# Fitting a minibinder to an aromatic, polar surface

A protein surface rich in tyrosine poses a double problem: the rings offer flat faces to cover, while their hydroxyls need hydrogen-bond partners once water is displaced. This site on a bacterial Lcl C-terminal domain-containing protein mixes tyrosines with tryptophan, asparagines and serines, so a binder has to balance packing against polarity.

The target sequence: MRVENSLTKTYGKIKKIRGTNRFVARILRRDEVVIDRTTGLMWQQSSSTQAMAYPMAMTWVHYLNKCGFAGFTDWRLPTLEEALTLLQDSPSSAGLYIDPIFNAKQRLWMWTSERGNADLAWYVNFNYGYSQLNCIKSSHNYVFAVRSRA

The starting 94-residue minibinder: MKEKIDLSKFSKEELLELAKTSPKRKVKVKRVLASVVFTKLPGDVNIKVNFIETEDGEVYALIETSEGDSALVPVDKEEIPSMVEALKKLSEEQ

Predicted complex (target, then binder):
């Protein structure tokens, strides 16, 4: 494959300019995570099993931390900007706008921590590749927790 | 405008059926014009209706379910406010 290749300016030593090595799946303490080497973030590999309203999403993340998922207690909702870094310009072979390393087949709508106001928060739609505001009390979206690595 | 659909006349069940039976199409969404969400449906199914403008200037109601079904329904942009009002009332019914 040929990519717009800045490596070619220096020597080709810089191999993977695109996401060939961006995501690394790991199992930590029986829990599956994805490390994004471009952003330094660590994500859950799979979302919550159910879509939920925003207040419940915050509770769900709290319990994830209380249980020490993958050995960490600093999980959170992604910011909108962070979630958008997962959004691809073109769908994968599975028809989703997210790298297939993530288990997102049934978790197409992802809450973020970015609020529009007291009643609204942003979500990202990986099935159609856009973000939008949803009502925090009535709209249900999935939770894909993230944490910053040191 | 013989292809435009007026969603204000649809029931929850008809919206669900439309999403389940429509050919799945992909469009590039430029912006979302309005949104209505339905969460009180049998089987924990969520329905989102997003009125969208595509990158090529077409206007649709994008109906999606939490199970991955979808429909792109051509609508009259001028009628979106009335459709949103009707759908919001519908979303509050049991």
């Amino acid at each position: 494959m040929r990519v717009e290749n800045s490596l070619t300016k220096t020597y080709g030593k810089i191999k993977k300019i695109r996401g060939t090595n961006r995501f690394v799946a790991r199992i930590l303490r029986r829990d599956e995570v994805v490390i994004d080497r471009t952003t330094g973030l660590m994500w859950q590999q799979s979302s919550s099993t159910q879509a939920m309203a925003y207040p419940m999403a915050m509770t769900w993340v709290h319990y994830l931390n209380k249980c020490g998922f993958a050995g960490f207690t600093d999980w959170r909702l992604p910011t909108l900007e962070e979630a958008l870094t997962l959004l691809q310009d073109s769908p994968s072979s599975a028809g989703l706008y997210i790298d297939p390393i993530f288990n997102a087949k049934q978790r197409l709508w992802m809450w973020t921590s970015e609020r529009g106001n007291a009643d609204l928060a942003w979500y990202v739609n990986f099935n159609y590749g856009y973000s939008q505001l949803n009502c925090i009390k009535s709209s249900h979206n999935y939770v894909f927790a993230v944490r910053s690595r040191a | 405008m013989k292809e435009k659909i007026d969603l204000s006349k649809f029931s929850k069940e008809e919206l669900l059926e439309l999403a389940k039976t429509s050919p799945k199409r992909k469009v590039k969404v430029k912006r979302v014009l309005a949104s209505v969400v339905f969460t009180k449906l049998p089987g924990d199914v969520n329905i989102k209706v997003n009125f969208i403008e595509t990158e090529d200037g077409e206007v649709y109601a994008l109906i999606e379910t939490s199970e991955g079904d979808s429909a792109l329904v051509p609508v009259d942009k001028e009628e979106i406010p009335s459709m949103v009002e009707a759908l919001k009332k519908l979303s509050e019914e049991q």

All structures and binding effects here are computed predictions, not laboratory measurements. Each mutant is built on and compared with the best design so far, called the template.

## The central strands

The binder's Glu64, on its third strand, hydrogen-bonds to target Asn125 and rests against Tyr128. Does E64F reduce affinity for the target?

Yes, predicted affinity falls sharply, and the mutant cannot be placed reliably on the target. A bulky ring may be a poor substitute where the target offers a polar partner.

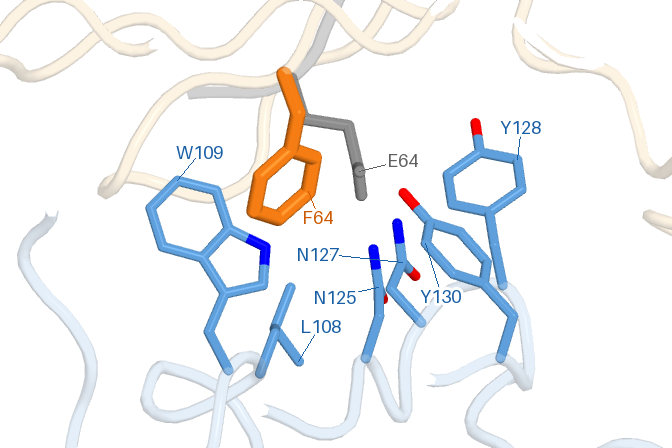
E64F is overlaid on the template's pose near target Trp109, Asn125, Tyr128 and Tyr130, with the old side chain gray, the new one orange and target residues blue. Each close-up shows one of several predicted models, with close polar atoms joined by dashes; the description keeps to bonds found in a majority of the models.

On the binder's second strand, Lys48 lies against target Trp109 and hydrogen-bonds to Asn134 and Asn141. What would you expect K48M to do to binding strength?

Probably nothing: the prediction is about the same, and lysine stays. Methionine gives up the hydrogen bonds but touches both Trp109 and Tyr123 on the target, so extra packing by its flexible chain may offset the loss.

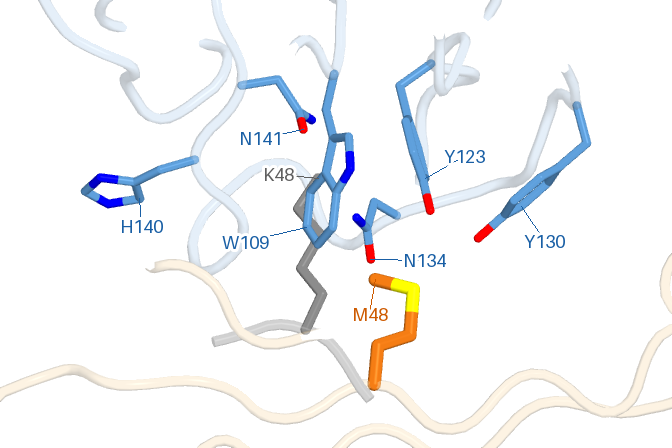
K48M is shown with target Trp109, Tyr123, Asn134 and Asn141.

## The loop beside target Tyr128

Binder Arg25 uses its backbone to hydrogen-bond to target Tyr128. Judge the R25I mutant: does binding drop?

No, it holds steady in the prediction, and the template is unchanged. Isoleucine only grazes Tyr128, which suggests that the arginine side chain contributes little.

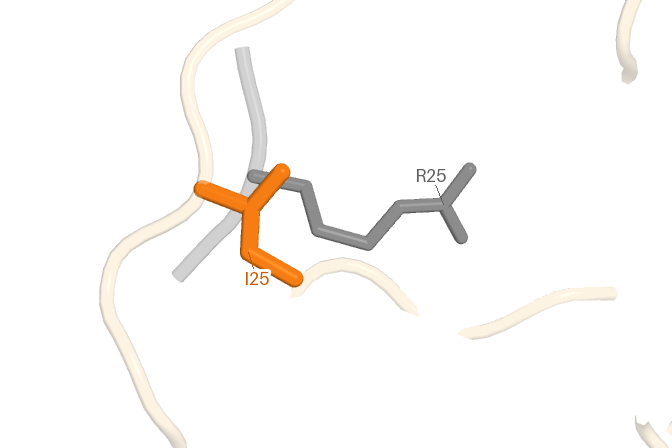
R25I is shown with no target residue close enough to draw.

Would you expect R25Y, which puts a ring at that same backbone contact with target Tyr128, to help the binder engage?

No, it is predicted to hinder engagement, and no dependable bound arrangement emerges. The contacts do not explain why isoleucine is tolerated here and tyrosine is not.

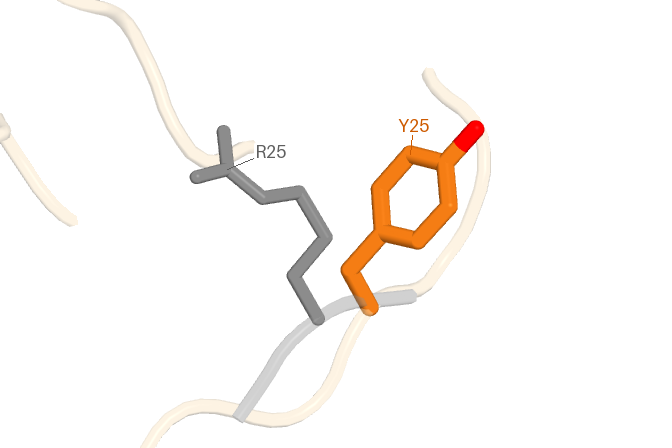
R25Y appears with no target residue in drawing range.

## Polar contacts in and around the sheet

Asn46, in a binder loop, leans on target His140. Does N46E represent an improvement in binding?

Yes, a large predicted improvement, and this mutant becomes the template. Glutamate lies against target Ser139 and hydrogen-bonds to both the backbone and side chain of His140, while binder Glu64 gains packing with target Tyr130. The longer side chain probably brings its carboxylate within reach of the target loop's donors.

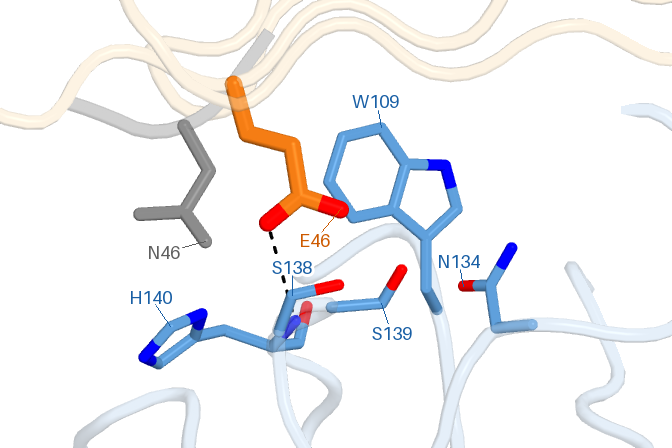
N46E is shown beside target Ser138, Ser139 and His140.

In this template, binder Asn50 hydrogen-bonds to target Tyr123 and Tyr130 and touches the latter's ring. How would you rate N50D: helps, hurts, or neutral?

It hurts predicted binding. Aspartate keeps the local contacts, but binder Ser35 and Thr39 lose their packing, and binder Glu64 swaps its hydrogen bond to target Tyr130 for one to Asn127. The added negative charge may unsettle the surrounding interface.

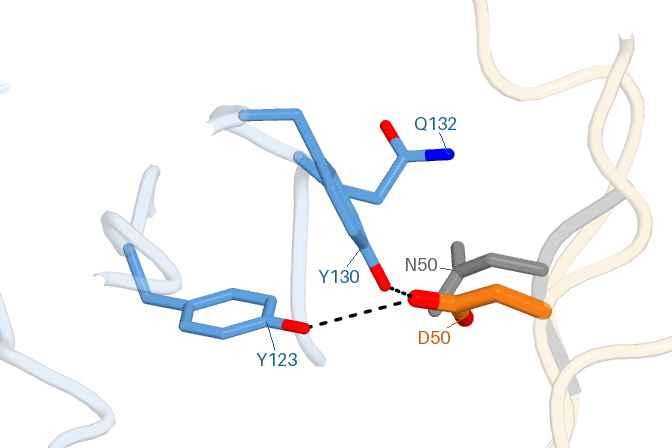
N50D is shown with target Tyr123, Tyr130 and Gln132.

Ser70, on the binder's fourth strand, touches target Tyr128 and hydrogen-bonds to it. Does S70V reduce affinity?

Yes, the modelled affinity is reduced. Valine still meets the ring but loses the hydrogen bond, and binder Lys48 and Asn50 lose contact with target Tyr123. A small hydroxyl seems to suit this spot better than a branched hydrocarbon.

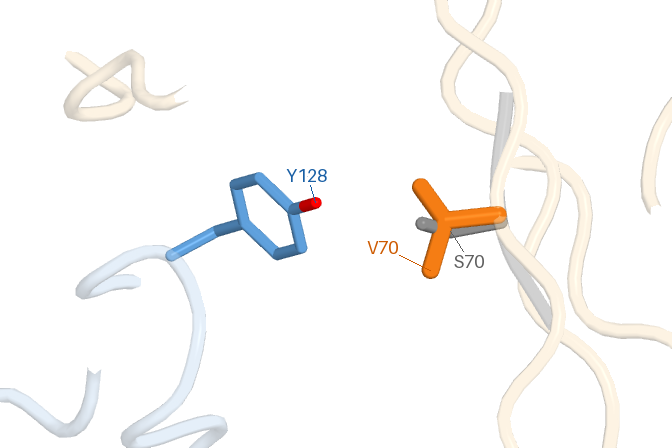
S70V is shown next to target Tyr128.

Ser35, on the binder's first strand, sits against target Gln132. What, if anything, should S35Q do to binding strength?

Probably nothing, according to the prediction, so serine remains. Glutamine adds hydrogen bonds to target Tyr123 and Asn134, but binder Val32 and Glu64 each lose some packing. The gains and losses may cancel.

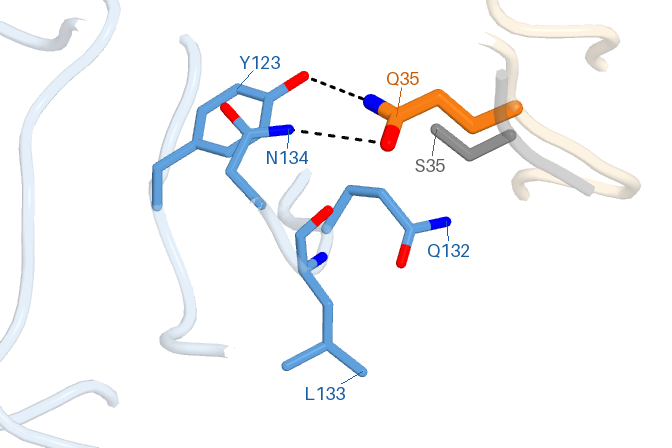
S35Q is shown with target Tyr123, Gln132 and Asn134.

## The patches at target Asp89 and Trp109

From a binder loop, Lys28 forms a salt bridge with target Asp89, lies along Asp89 and Tyr97, and hydrogen-bonds to the backbone of Gln88. Judge K28I: does binding drop?

Yes, predicted binding drops steeply. Isoleucine makes only glancing contact with Asp89 and Tyr97. The polar links vanish too, but the likelier trouble is shape, since branching next to the backbone may keep the side chain from settling onto this patch.

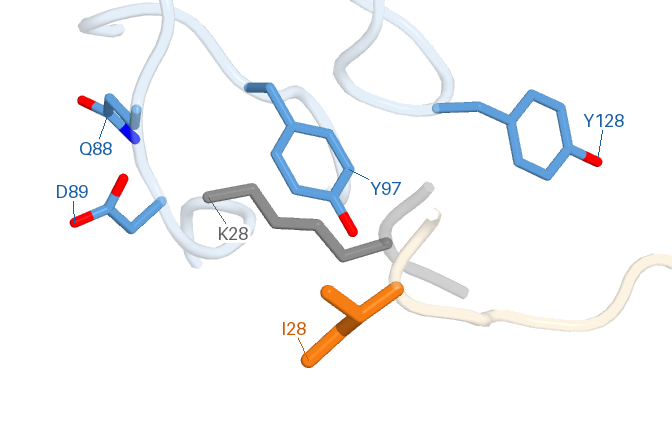
K28I is shown with target Gln88, Asp89, Tyr97 and Tyr128.

Binder Lys48 now contacts target Trp109 and Tyr123 while hydrogen-bonding to Asn134 and Asn141. Would you expect K48R to help the binder engage?

Yes, it is predicted to help, and K48R joins N46E in the template. Arginine keeps those contacts and adds a hydrogen bond to the backbone of target His140. Its broad guanidinium group can serve several acceptors at once, which plausibly outweighs some lost packing at binder Val32 and Glu64.

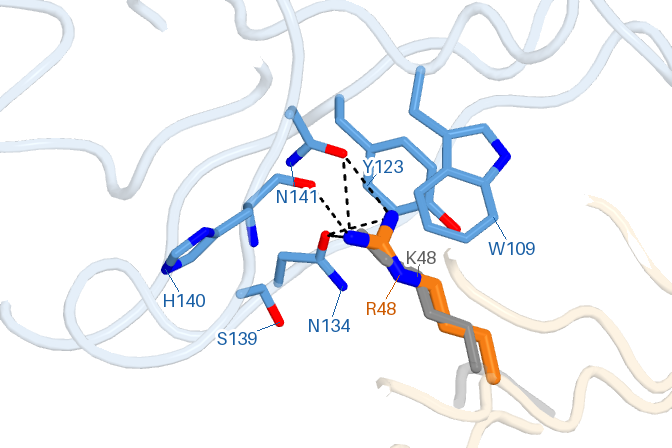
K48R is shown among target Trp109, Tyr123, Asn134, His140 and Asn141.

## The flanking loops and the edge near target Arg107

Binder Val29 pairs backbone to backbone with target Tyr128 and nestles against Tyr130. Is V29Q an improvement?

No, it is a severe regression in predicted binding, with no trustworthy pose. Compact valine may both cover the ring and hold the backbone in position, jobs that a flexible, polar glutamine would do poorly.

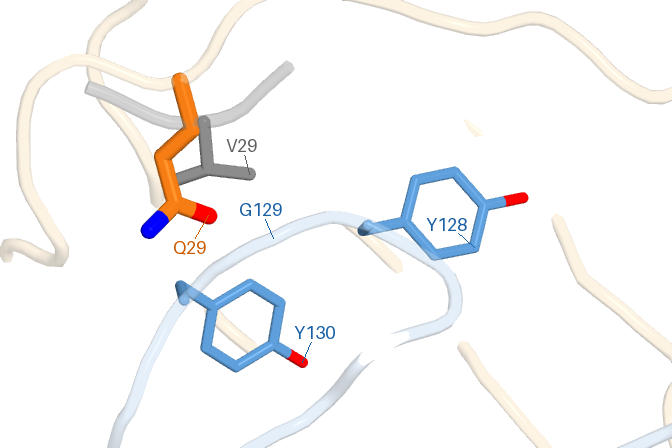
V29Q is shown beside target Tyr128, Gly129 and Tyr130.

In another binder loop, the backbone of Ser66 hydrogen-bonds to target Arg107. Does S66Y help, hurt, or make no difference?

It hurts, by the prediction. Tyrosine touches target Ala51, and the bond to Arg107 disappears. Making room for the ring may displace the loop.

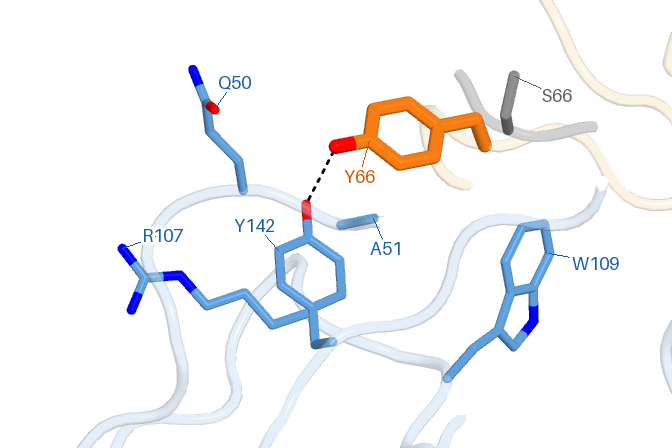
S66Y is shown with target Ala51, Arg107 and Trp109.

Binder Lys28 still meets target Gln88, Asp89 and Tyr97. Does K28L reduce affinity?

No, predicted affinity is left about as it is, and lysine is retained. Leucine loses the salt bridge and hydrogen bond yet packs against Asp89 and Tyr97. It branches farther from the backbone than isoleucine, so the comparison suggests that fit matters more here than charge.

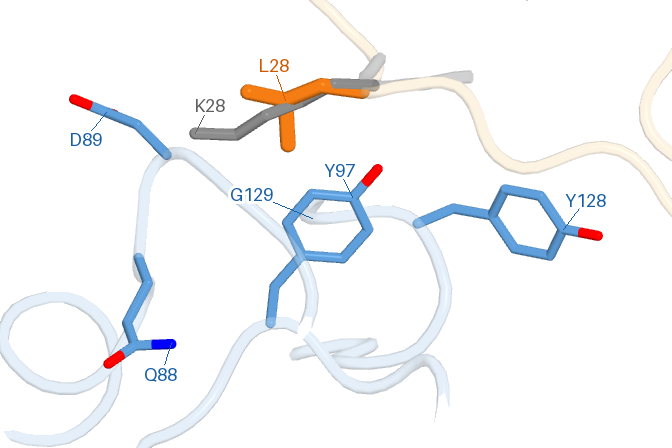
K28L is shown with target Gln88, Asp89 and Tyr97.

Gly68, on the binder's fourth strand, scarcely reaches target Arg107. What would you expect from G68Q?

Probably no change: computed binding is similar, and glycine stays. Glutamine does rest against Arg107, but a contact between such flexible side chains may be worth little.

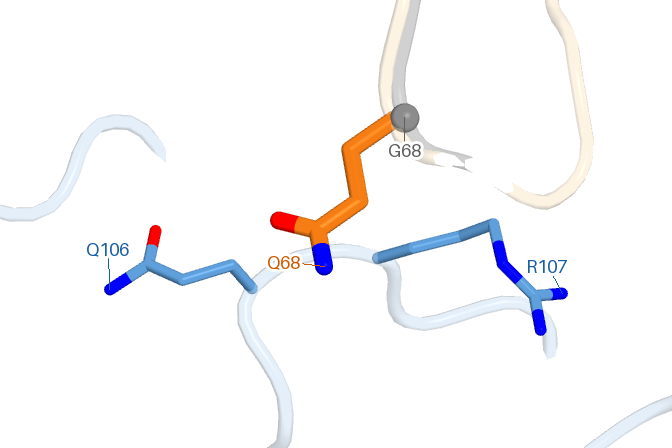
G68Q is shown near target Gln106 and Arg107.

## The charged side chains across the interface

Binder Arg48 spans target Trp109 and Tyr123 and hydrogen-bonds to Asn134, Asn141 and the His140 backbone. Judge R48L: does binding drop?

Yes, it drops heavily in the prediction. Leucine retains only Trp109, and binder Lys28 loses its polar links to target Gln88 and Asp89. Since methionine can replace lysine in the starting design, leucine's shorter reach probably matters alongside the missing hydrogen bonds.

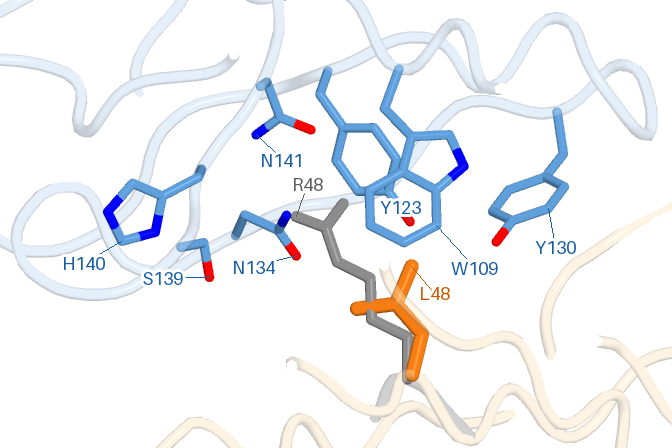
R48L is shown among target Trp109, Tyr123, Asn134 and Asn141.

K28R keeps the positive charge where binder Lys28 contacts target Gln88, Asp89 and Tyr97. Would you expect it to help?

No, modelled engagement seems unaffected, so the template keeps lysine. Arginine hydrogen-bonds to the target backbone at Gln88 and Gly129 and lies against Tyr97 and Gly129. The salt bridge is absent, again suggesting that it is dispensable when packing on Tyr97 survives.

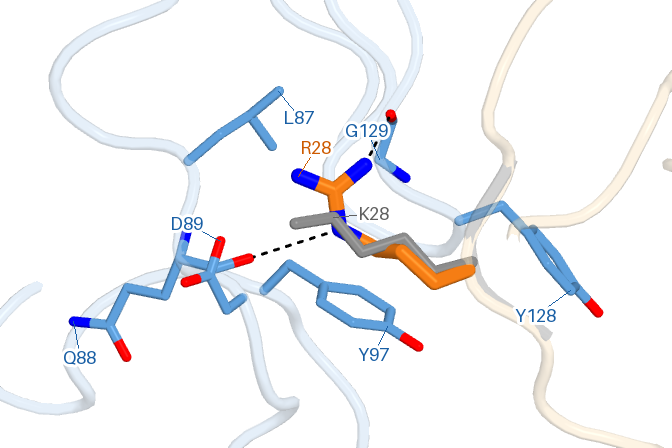
K28R is shown with target Gln88, Asp89, Tyr97 and Gly129.

Binder Glu46 now touches target Ser139 and hydrogen-bonds to it and to the His140 backbone. Does E46D improve binding?

No, the prediction shows a large regression. Aspartate merely brushes His140, and binder Lys28 and Arg48 also lose contacts. With the same charge on a chain one carbon shorter, lack of reach is the likely cause, consistent with the similarly short asparagine in the starting design.

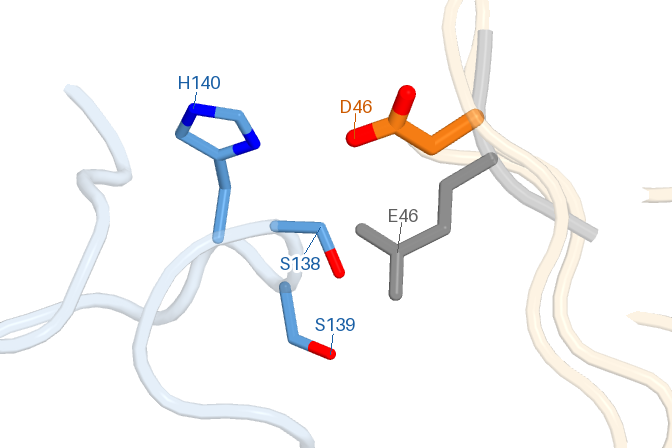
E46D is shown beside target Ser138, Ser139 and His140.

R48W puts a large ring where binder Arg48 meets target Trp109, Tyr123, Asn134, His140 and Asn141. Is it helpful, harmful, or neutral?

It is very harmful to predicted binding. Tryptophan contacts target Trp109, Gln132 and Asn134 but loses Tyr123 and all of arginine's hydrogen bonds, while binder Glu64 loses its bond to the target's His140 backbone. The rigid ring probably cannot follow the path that a slender side chain takes.

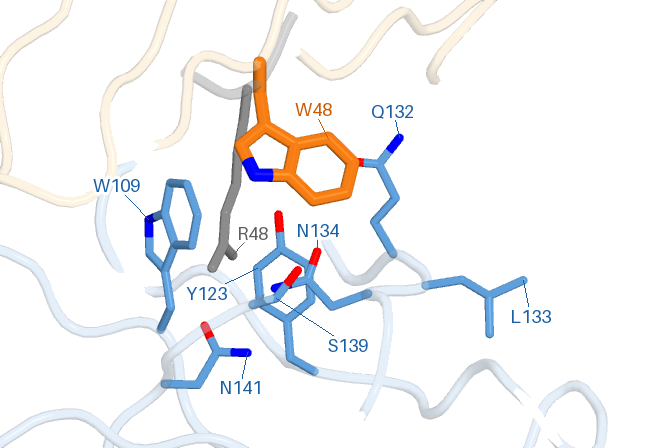
R48W is shown among target Trp109, Tyr123, Gln132 and Asn134.

## The whole interface

The best design carries N46E and K48R. It is predicted to bind far better than the starting minibinder, and its interface is modelled with confidence.

Its sequence: MKEKIDLSKFSKEELLELAKTSPKRKVKVKRVLASVVFTKLPGDVEIRVNFIETEDGEVYALIETSEGDSALVPVDKEEIPSMVEALKKLSEEQ

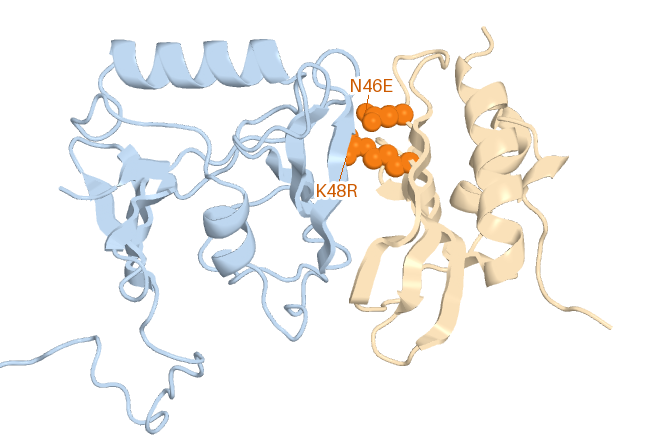
The final complex shows the target in pale blue and the binder in pale orange, with the N46E and K48R side chains as orange spheres.

The predictions favor long polar side chains facing the target's Ser139 to Asn141 loop. Binder position 46 does best with glutamate, which reaches the loop's backbone. Position 48 does best with arginine, which combines hydrogen bonds with packing on target Trp109 and Tyr123.

Around target Tyr128 and Tyr130, the predictions favor keeping the binder's compact Val29, neutral Asn50, hydrogen-bonding Glu64 and small Ser70. Binder position 28 appears to need a side chain that lies against target Tyr97, whether lysine, arginine or leucine. Extra contacts from glutamine at binder positions 35 and 68 bring no predicted gain.

The binder changes to avoid, by these predictions, are aspartate at 46 or 50, leucine at 48, isoleucine at 28, glutamine at 29 and valine at 70. Aromatic as the target is, the rings tried at binder positions 25, 48, 64 and 66 all weaken predicted binding.